# Mutating a nanobody against a probable Fe(2+)-trafficking protein

The target was the probable Fe(2+)-trafficking protein of *Baumannia cicadellinicola* subsp. *Homalodisca coagulata*.

Target sequence: MSKNIYCVFLRKQAEGQDFQSYPGELGKHIFNNISKEAWAKWQQKQTMLINENKLNLISNTDRNFLEKEMIKFLFKS

Starting nanobody, numbered sequentially: QLQLVESGGGLVQAGGSMRLSCAASRNISDYTMGWHRQAPGKQRELVAKIILHVPEYADSVKGRFTISRDNTKNTVYLQMNSLKVEDTAVYYCAAIDFKTRIEYWGQGTQVTVSS

Computed backbone of the complex, before any changes:
């Protein structure tokens, strides 16, 4: 069951995610601060990044690239 | 209220290195931390910021400066290498609260790079 949180991406109260879907300490920050809607927008951006840069998700380098882009996107660098 | 105190500034020769520190009065885990600088007669400009563990840099300092944070010590660092005369400025530590967007600023520390 999801609860309302203040979403730092949307800058308003919004429905939170049902579960912590991203692991670790970063995942806790995302779960506490990023709404379900904002997470969906990141998923769309991520798909574009993967396609535009021809990323291989088995690659540690490519996963690190995506993680940095995620943080910049969600927390508005 | 979050208080920030910069230290480590001073005089250094061009090509040299210097490390700035910013001590925070409380936990900084939920803040975007950054360094700004202001040279005489110029506008204050962002030098580096760190969002969680991800740094970003101004183009003029990429490859020469490194921002880092130690949340257990409530401290942020700016390692400055290959310093240039144009790096001369007052350097300010800044913090932005994730939720409130309130900005907190330190008093600044002077960095002077001589040729």
């Amino acid at each position: 069951m999801s609860k309302n949180i203040y979403c730092v991406f949307l800058r308003k109260q919004a429905e939170g995610q049902d579960f912590q879907s991203y692991p670790g300490e970063l995942g806790k920050h995302i779960f506490n601060n990023i709404s379900k809607e904002a997470w969906a927008k990141w998923q769309q951006k991520q798909t574009m990044l993967i396609n535009e840069n021809k990323l291989n998700l088995i690659s540690n380098t490519d996963r690190n690239f995506l993680e940095k882009e995620m943080i910049k996107f969600l927390f508005k660098s | 209220q979050l208080q920030l105190v910069e230290s480590g500034g001073g005089l250094v020769q061009a090509g040299g290195s210097m490390r700035l520190s910013c001590a925070a009065s409380r936990n900084i885990s939920d803040y975007t931390m950054g360094w700004h600088r202001q040279a005489p007669g110029k506008q204050r400009e962002l030098v580096a910021k760190i969002i969680l563990h991800v740094p970003e840099y101004a183009d003029s300092v990429k490859g020469r400066f490194t921002i880092s944070r130690d949340n257990t010590k409530n401290t942020v660092y700016l390692q400055m290498n290959s310093l240039k005369v144009e790096d001369t400025a007052v350097y300010y530590c800044a913090a932005i609260d994730f939720k409130t967007r309130i900005e907190y600023w330190g008093q600044g520390t002077q960095v002077t790079v001589s040729s």

All structures and binding effects described here were predicted by computation rather than measured.

## Round 1: H53Y

H53Y, in the binder's CDR2 loop, reduced predicted binding. His53 had hydrogen-bonded to target Glu67, whereas the tyrosine variant could not be placed reliably. The larger ring may have been unable to preserve that bond. The starting design remained the incumbent.

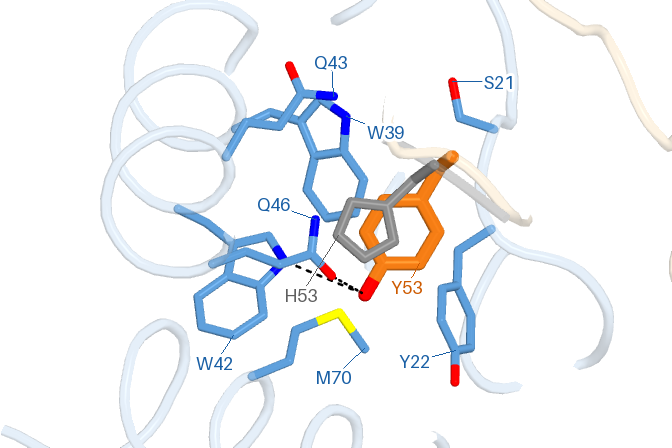
H53Y near target Tyr22, Trp39 and Trp42, with the old binder superimposed on the new pose, the old side chain gray, the new orange and target residues blue. In every panel, a dashed line is a polar contact in that particular model; the text counts only contacts that most of the models share.

## Round 2: D30H and K99P

Predicted binding fell with D30H in CDR1 and K99P in CDR3. Asp30 had grazed target His29, and Lys99 had rested against target Tyr6. The double mutant had no dependable pose. Proline might have distorted CDR3, but neither mutation was tested alone.

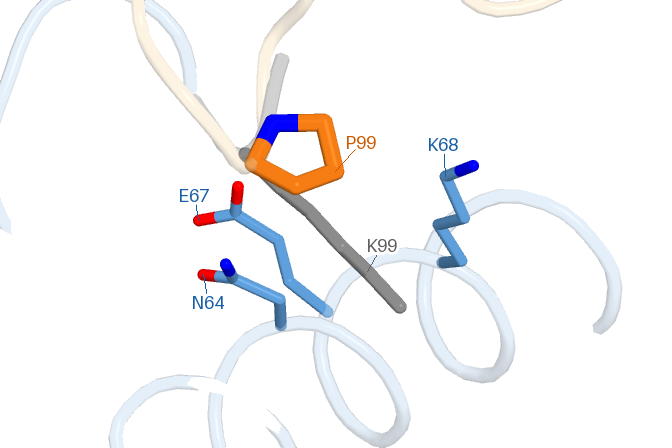
K99P with target Asn64, Glu67 and Lys68, the old binder overlaid on the new pose.

## Round 3: L52T

The CDR2 mutation L52T lowered predicted binding. Leu52 had lain against target His29 and Phe75, and with threonine the docking became uncertain. A shorter, more polar side chain probably covered those rings poorly.

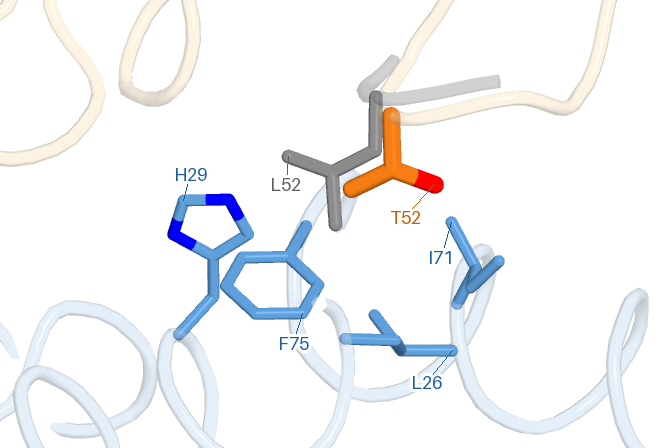
L52T with target Leu26, His29, Ile71 and Phe75.

## Round 4: L52F and H53Y

Together, L52F and H53Y reduced predicted binding. The original pair had supplied packing against target His29 and Phe75 and a hydrogen bond to target Glu67; the new pair gave no trustworthy arrangement. Because H53Y had been unfavorable alone, this said little about phenylalanine.

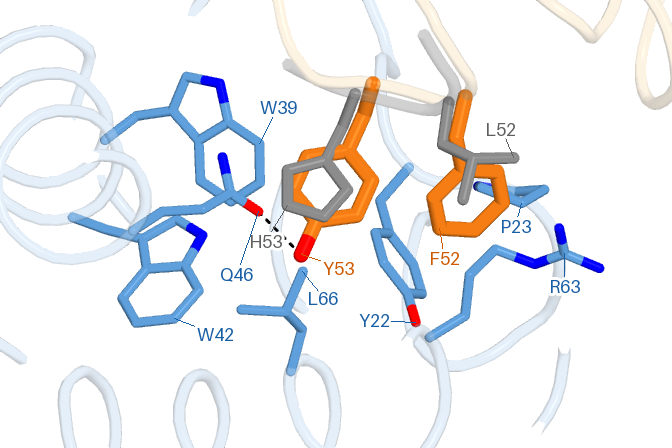
L52F and H53Y with target Tyr22, Trp39 and Trp42, the old binder overlaid on the new pose.

## Round 5: E56Q

With E56Q in CDR2, predicted binding was reduced. Glu56 had leaned against target Lys72, while the mutant's placement was uncertain. Glutamine has a similar shape but no charge, suggesting that attraction to this lysine-rich part of the target mattered.

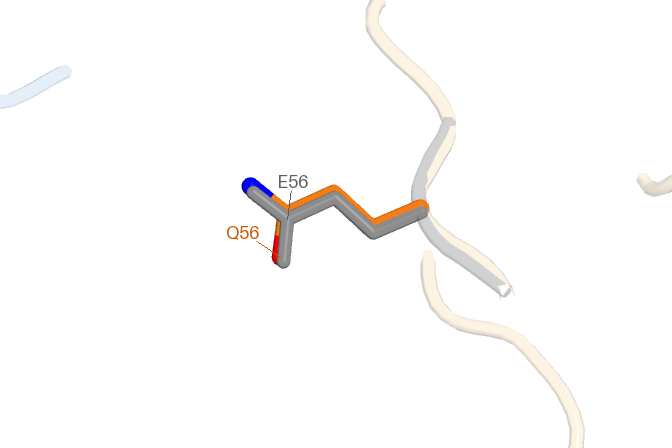
E56Q, the old binder overlaid on the new pose, with no target residue near enough to draw.

## Round 6: E56D

E56D left predicted binding essentially unchanged. The shorter Asp56 gave up the contact with target Lys72 and found no steady partner, while binder His53 gained packing against target Ile71. Keeping the negative charge may explain why aspartate fared better than glutamine. The mutation was not retained.

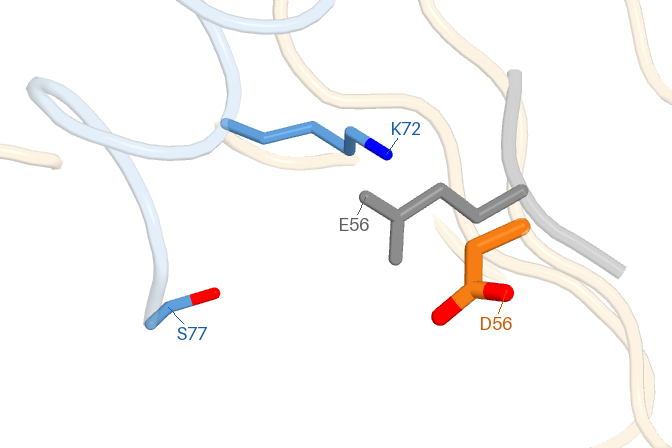
E56D with target Lys72 and Ser77.

## Round 7: V54A

Predicted binding was about the same after V54A in CDR2. Alanine still touched target Lys68 and Ile71, and binder His53 gained contacts with target Leu26 and Ile71. Valine's extra bulk thus seemed dispensable, but the starting design stayed the incumbent.

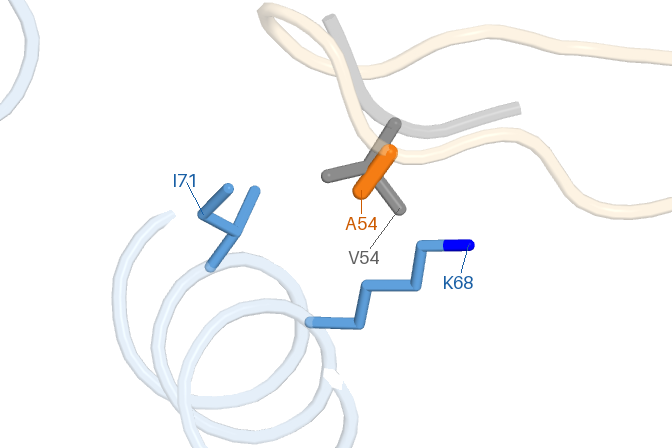
V54A with target Lys68 and Ile71.

## Round 8: V54I

Enlarging the same residue through V54I reduced predicted binding. Valine's fit against target Lys68 and Ile71 gave way to an ill-defined pose. Since alanine had been tolerated, space here was probably limited.

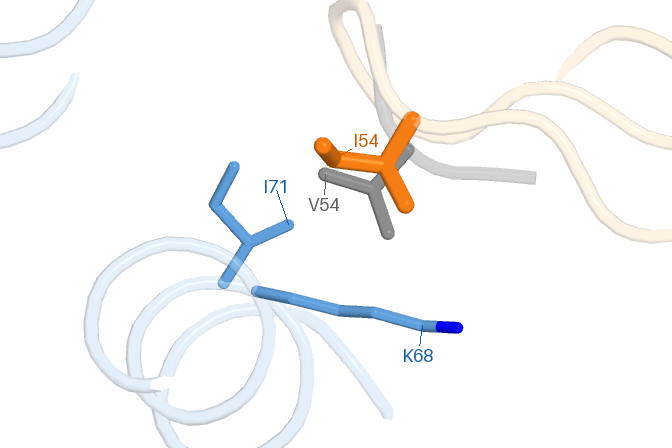
V54I with target Lys68 and Ile71.

## Round 9: L52F

On its own, L52F improved predicted binding, and this variant became the incumbent. Phe52 kept leucine's contacts with target His29 and Phe75 and also reached target Leu26 and Ile71. Its broad ring apparently filled a largely hydrophobic patch between helices, a benefit that H53Y had masked in round 4.

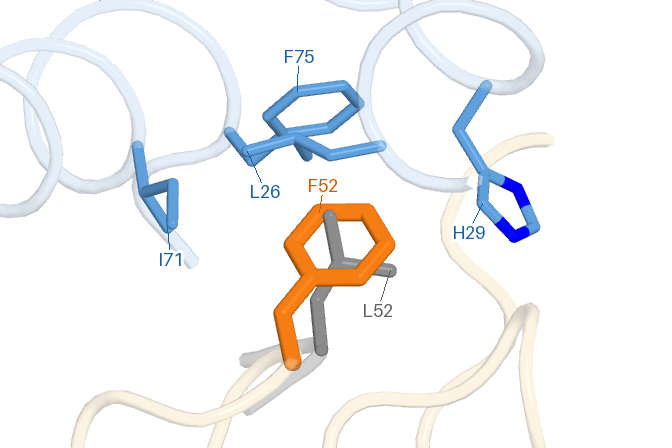
L52F with target Leu26, His29, Ile71 and Phe75.

## Round 10: D30L and E103R

Adding D30L in CDR1 and E103R in CDR3 improved predicted binding, and both were carried forward. In the incumbent, Asp30 had hydrogen-bonded to target His29; leucine packed against that ring instead. Neither Glu103 nor Arg103 touched the target consistently.

Elsewhere, binder Arg101 gained a hydrogen bond to the backbone of target Val8, and binder Ile51 lost contact with target Phe75. Leucine offered the more direct explanation, but the mutations' contributions could not be separated.

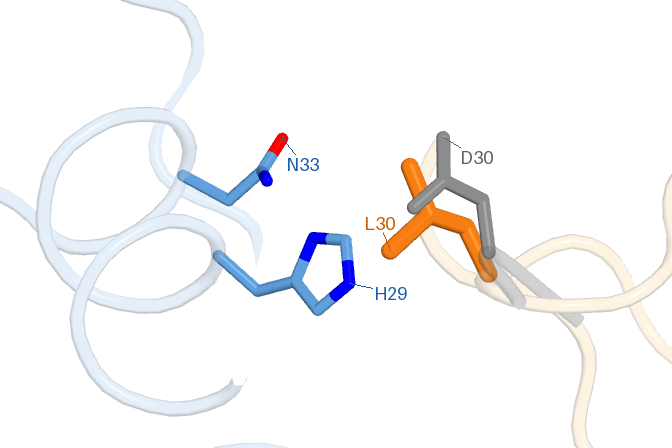
D30L with target His29 and Asn33.

## Round 11: P55T

P55T in CDR2 reduced predicted binding. Neither residue contacted the target steadily, yet the interface shifted. Binder Ile51 and Glu56 lost their packing and salt bridge, respectively, with target Lys76, and binder Arg101 lost a hydrogen bond to target Ser77, although binder Lys99 gained contact with target Val8. The rigid proline may have held its neighbors in position.

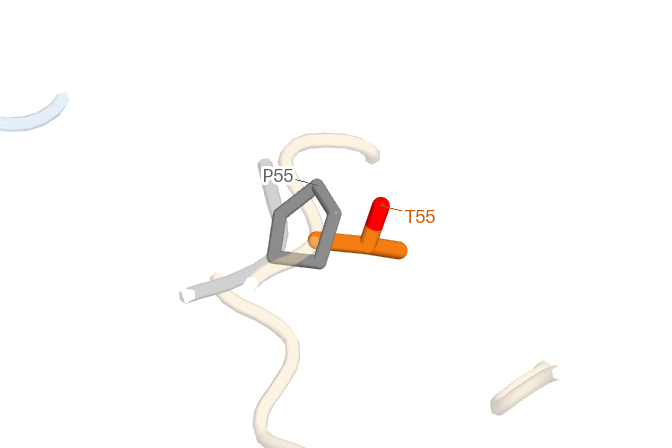
P55T, with no target residue near enough to draw.

## Round 12: I51Y and E56Q

Predicted binding dropped sharply when I51Y and E56Q were combined in CDR2. Ile51 had nestled against target Ile71 and Lys76, and Glu56 had formed a salt bridge with that lysine. No convincing pose emerged afterward. Crowding by tyrosine, loss of charge, or both could have been responsible.

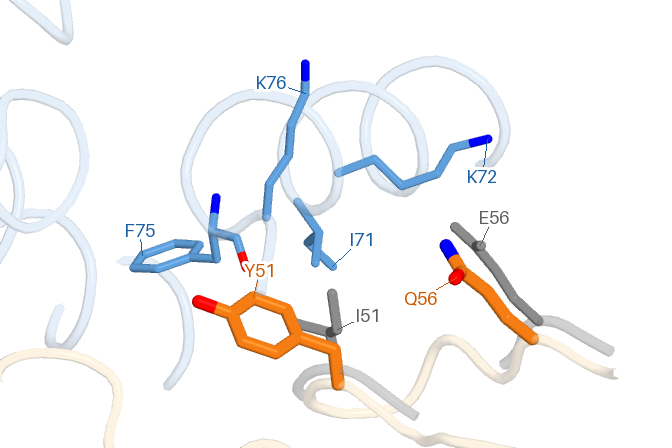
I51Y and E56Q with target Ile71, Lys72, Phe75 and Lys76.

## Round 13: L30Y

A large reduction in predicted binding followed L30Y in CDR1. Tyrosine, like leucine, lay against target His29. Binder Ile51 and His53 lost packing with target Lys76 and Glu67, respectively, but binder Thr32 gained a hydrogen bond to target Ser77, binder Glu56 met target Lys72, and binder Lys49 no longer sat near the like-charged target Lys76. These mixed changes did not explain so large an effect.

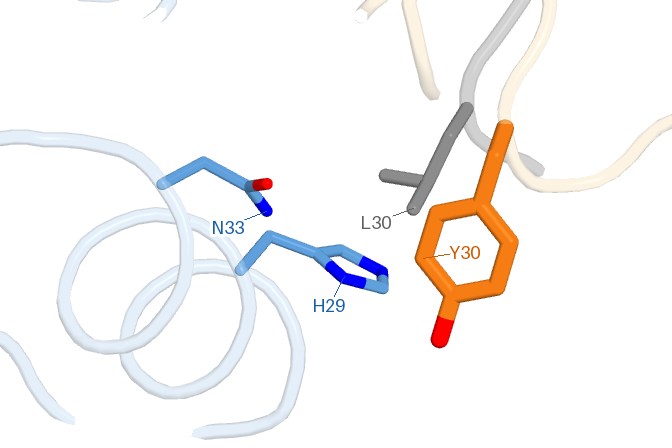
L30Y with target His29 and Asn33.

## Round 14: F98E

F98E in CDR3 greatly reduced predicted binding. Phe98 had rested against target Phe75, and the glutamate variant could not be docked with confidence. A carboxylate, which is costly to withdraw from water, was probably a poor substitute at this aromatic contact.

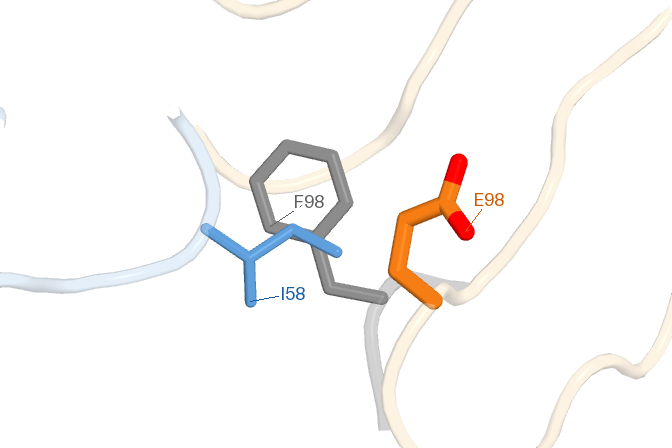
F98E with target Ile58, the old binder overlaid on the new pose.

## Round 15: H53R

Predicted binding was much reduced by H53R. Histidine had both hydrogen-bonded to and packed against target Glu67; arginine formed a salt bridge with it instead. Binder Arg101 lost its bond to target Ser77, while binder Lys49 parted from target Lys76. Taken with H53Y, this suggested that histidine's compact fit mattered more than charge pairing.

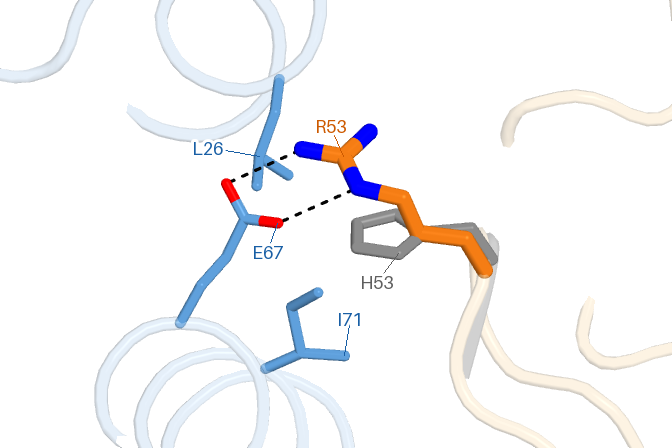
H53R with target Leu26, Glu67 and Ile71.

## Round 16: S29D

S29D in CDR1 improved predicted binding and joined the incumbent. Serine had only brushed target His29, whereas aspartate packed against it. Asp29 also lay near the negatively charged target Glu25, so the closer fit presumably outweighed some repulsion.

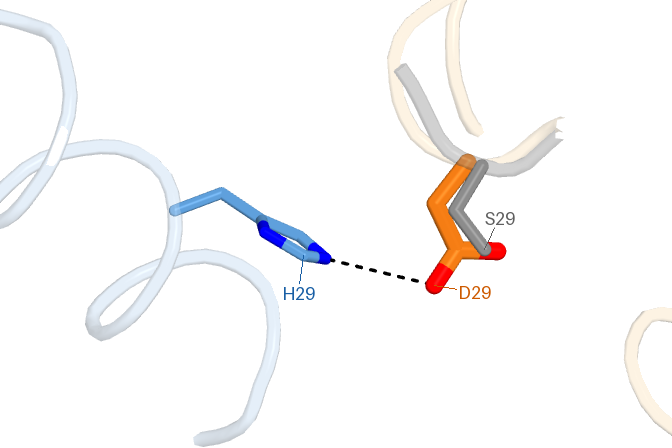
S29D with target His29.

## Round 17: V54I

Repeated on the new incumbent, V54I again reduced predicted binding and was discarded. Isoleucine kept valine's contact with target Lys68 but lost target Ile71. Binder Asp29 and His53 also lost packing against target His29 and Glu67, respectively, consistent with extra bulk nudging the interface out of alignment.

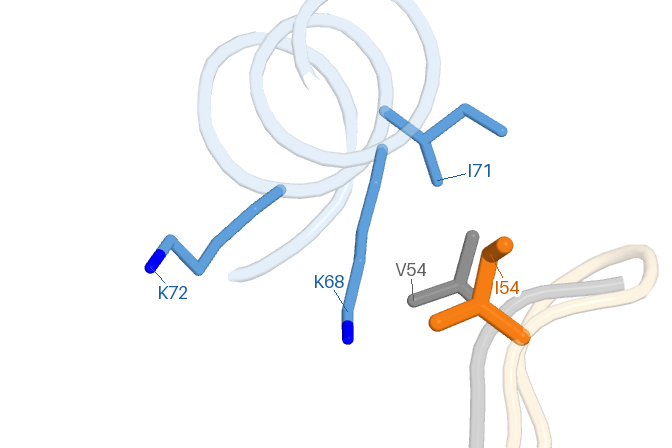
V54I with target Lys68, Ile71 and Lys72.

## The resulting design: S29D, D30L, L52F and E103R

The best design overall was: QLQLVESGGGLVQAGGSMRLSCAASRNIDLYTMGWHRQAPGKQRELVAKIIFHVPEYADSVKGRFTISRDNTKNTVYLQMNSLKVEDTAVYYCAAIDFKTRIRYWGQGTQVTVSS

Its predicted binding was greatly improved over the start, with moderate confidence in the modelled interface.

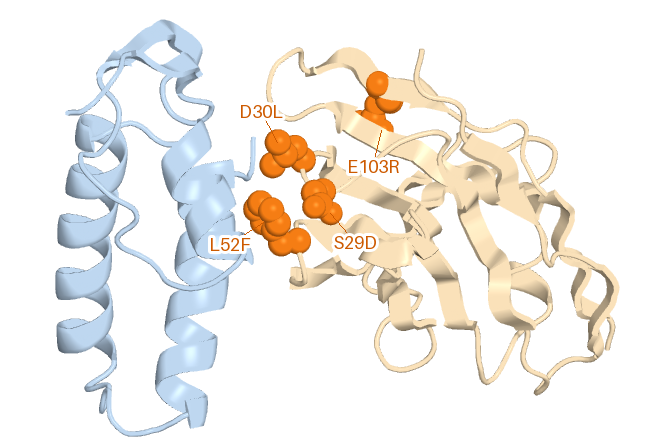
The final complex, with the target pale blue, the binder pale orange and the S29D, D30L, L52F and E103R side chains as orange spheres.

## What this target wanted from a binder

The predictions favored a hydrophobic center, with binder Phe52 spanning target Leu26, His29, Ile71 and Phe75, supported by binder Ile51 and Phe98. Around it, they favored histidine at binder position 53 facing target Glu67, valine or alanine at 54, proline at 55, and an acidic residue at 56 near the target's lysines. Binder Asp29 and Leu30 covered target His29, although leucine's benefit was seen only alongside Arg103. Binder Lys99 and Arg101 extended the interface to target Tyr6, Val8 and Arg11.

Changes to avoid, by the same predictions, were tyrosine at binder position 30, threonine at 52 or 55, tyrosine or arginine at 53, isoleucine at 54, glutamine at 56 and glutamate at 98. Within CDR2, the larger side chains tried helped predicted binding only at position 52.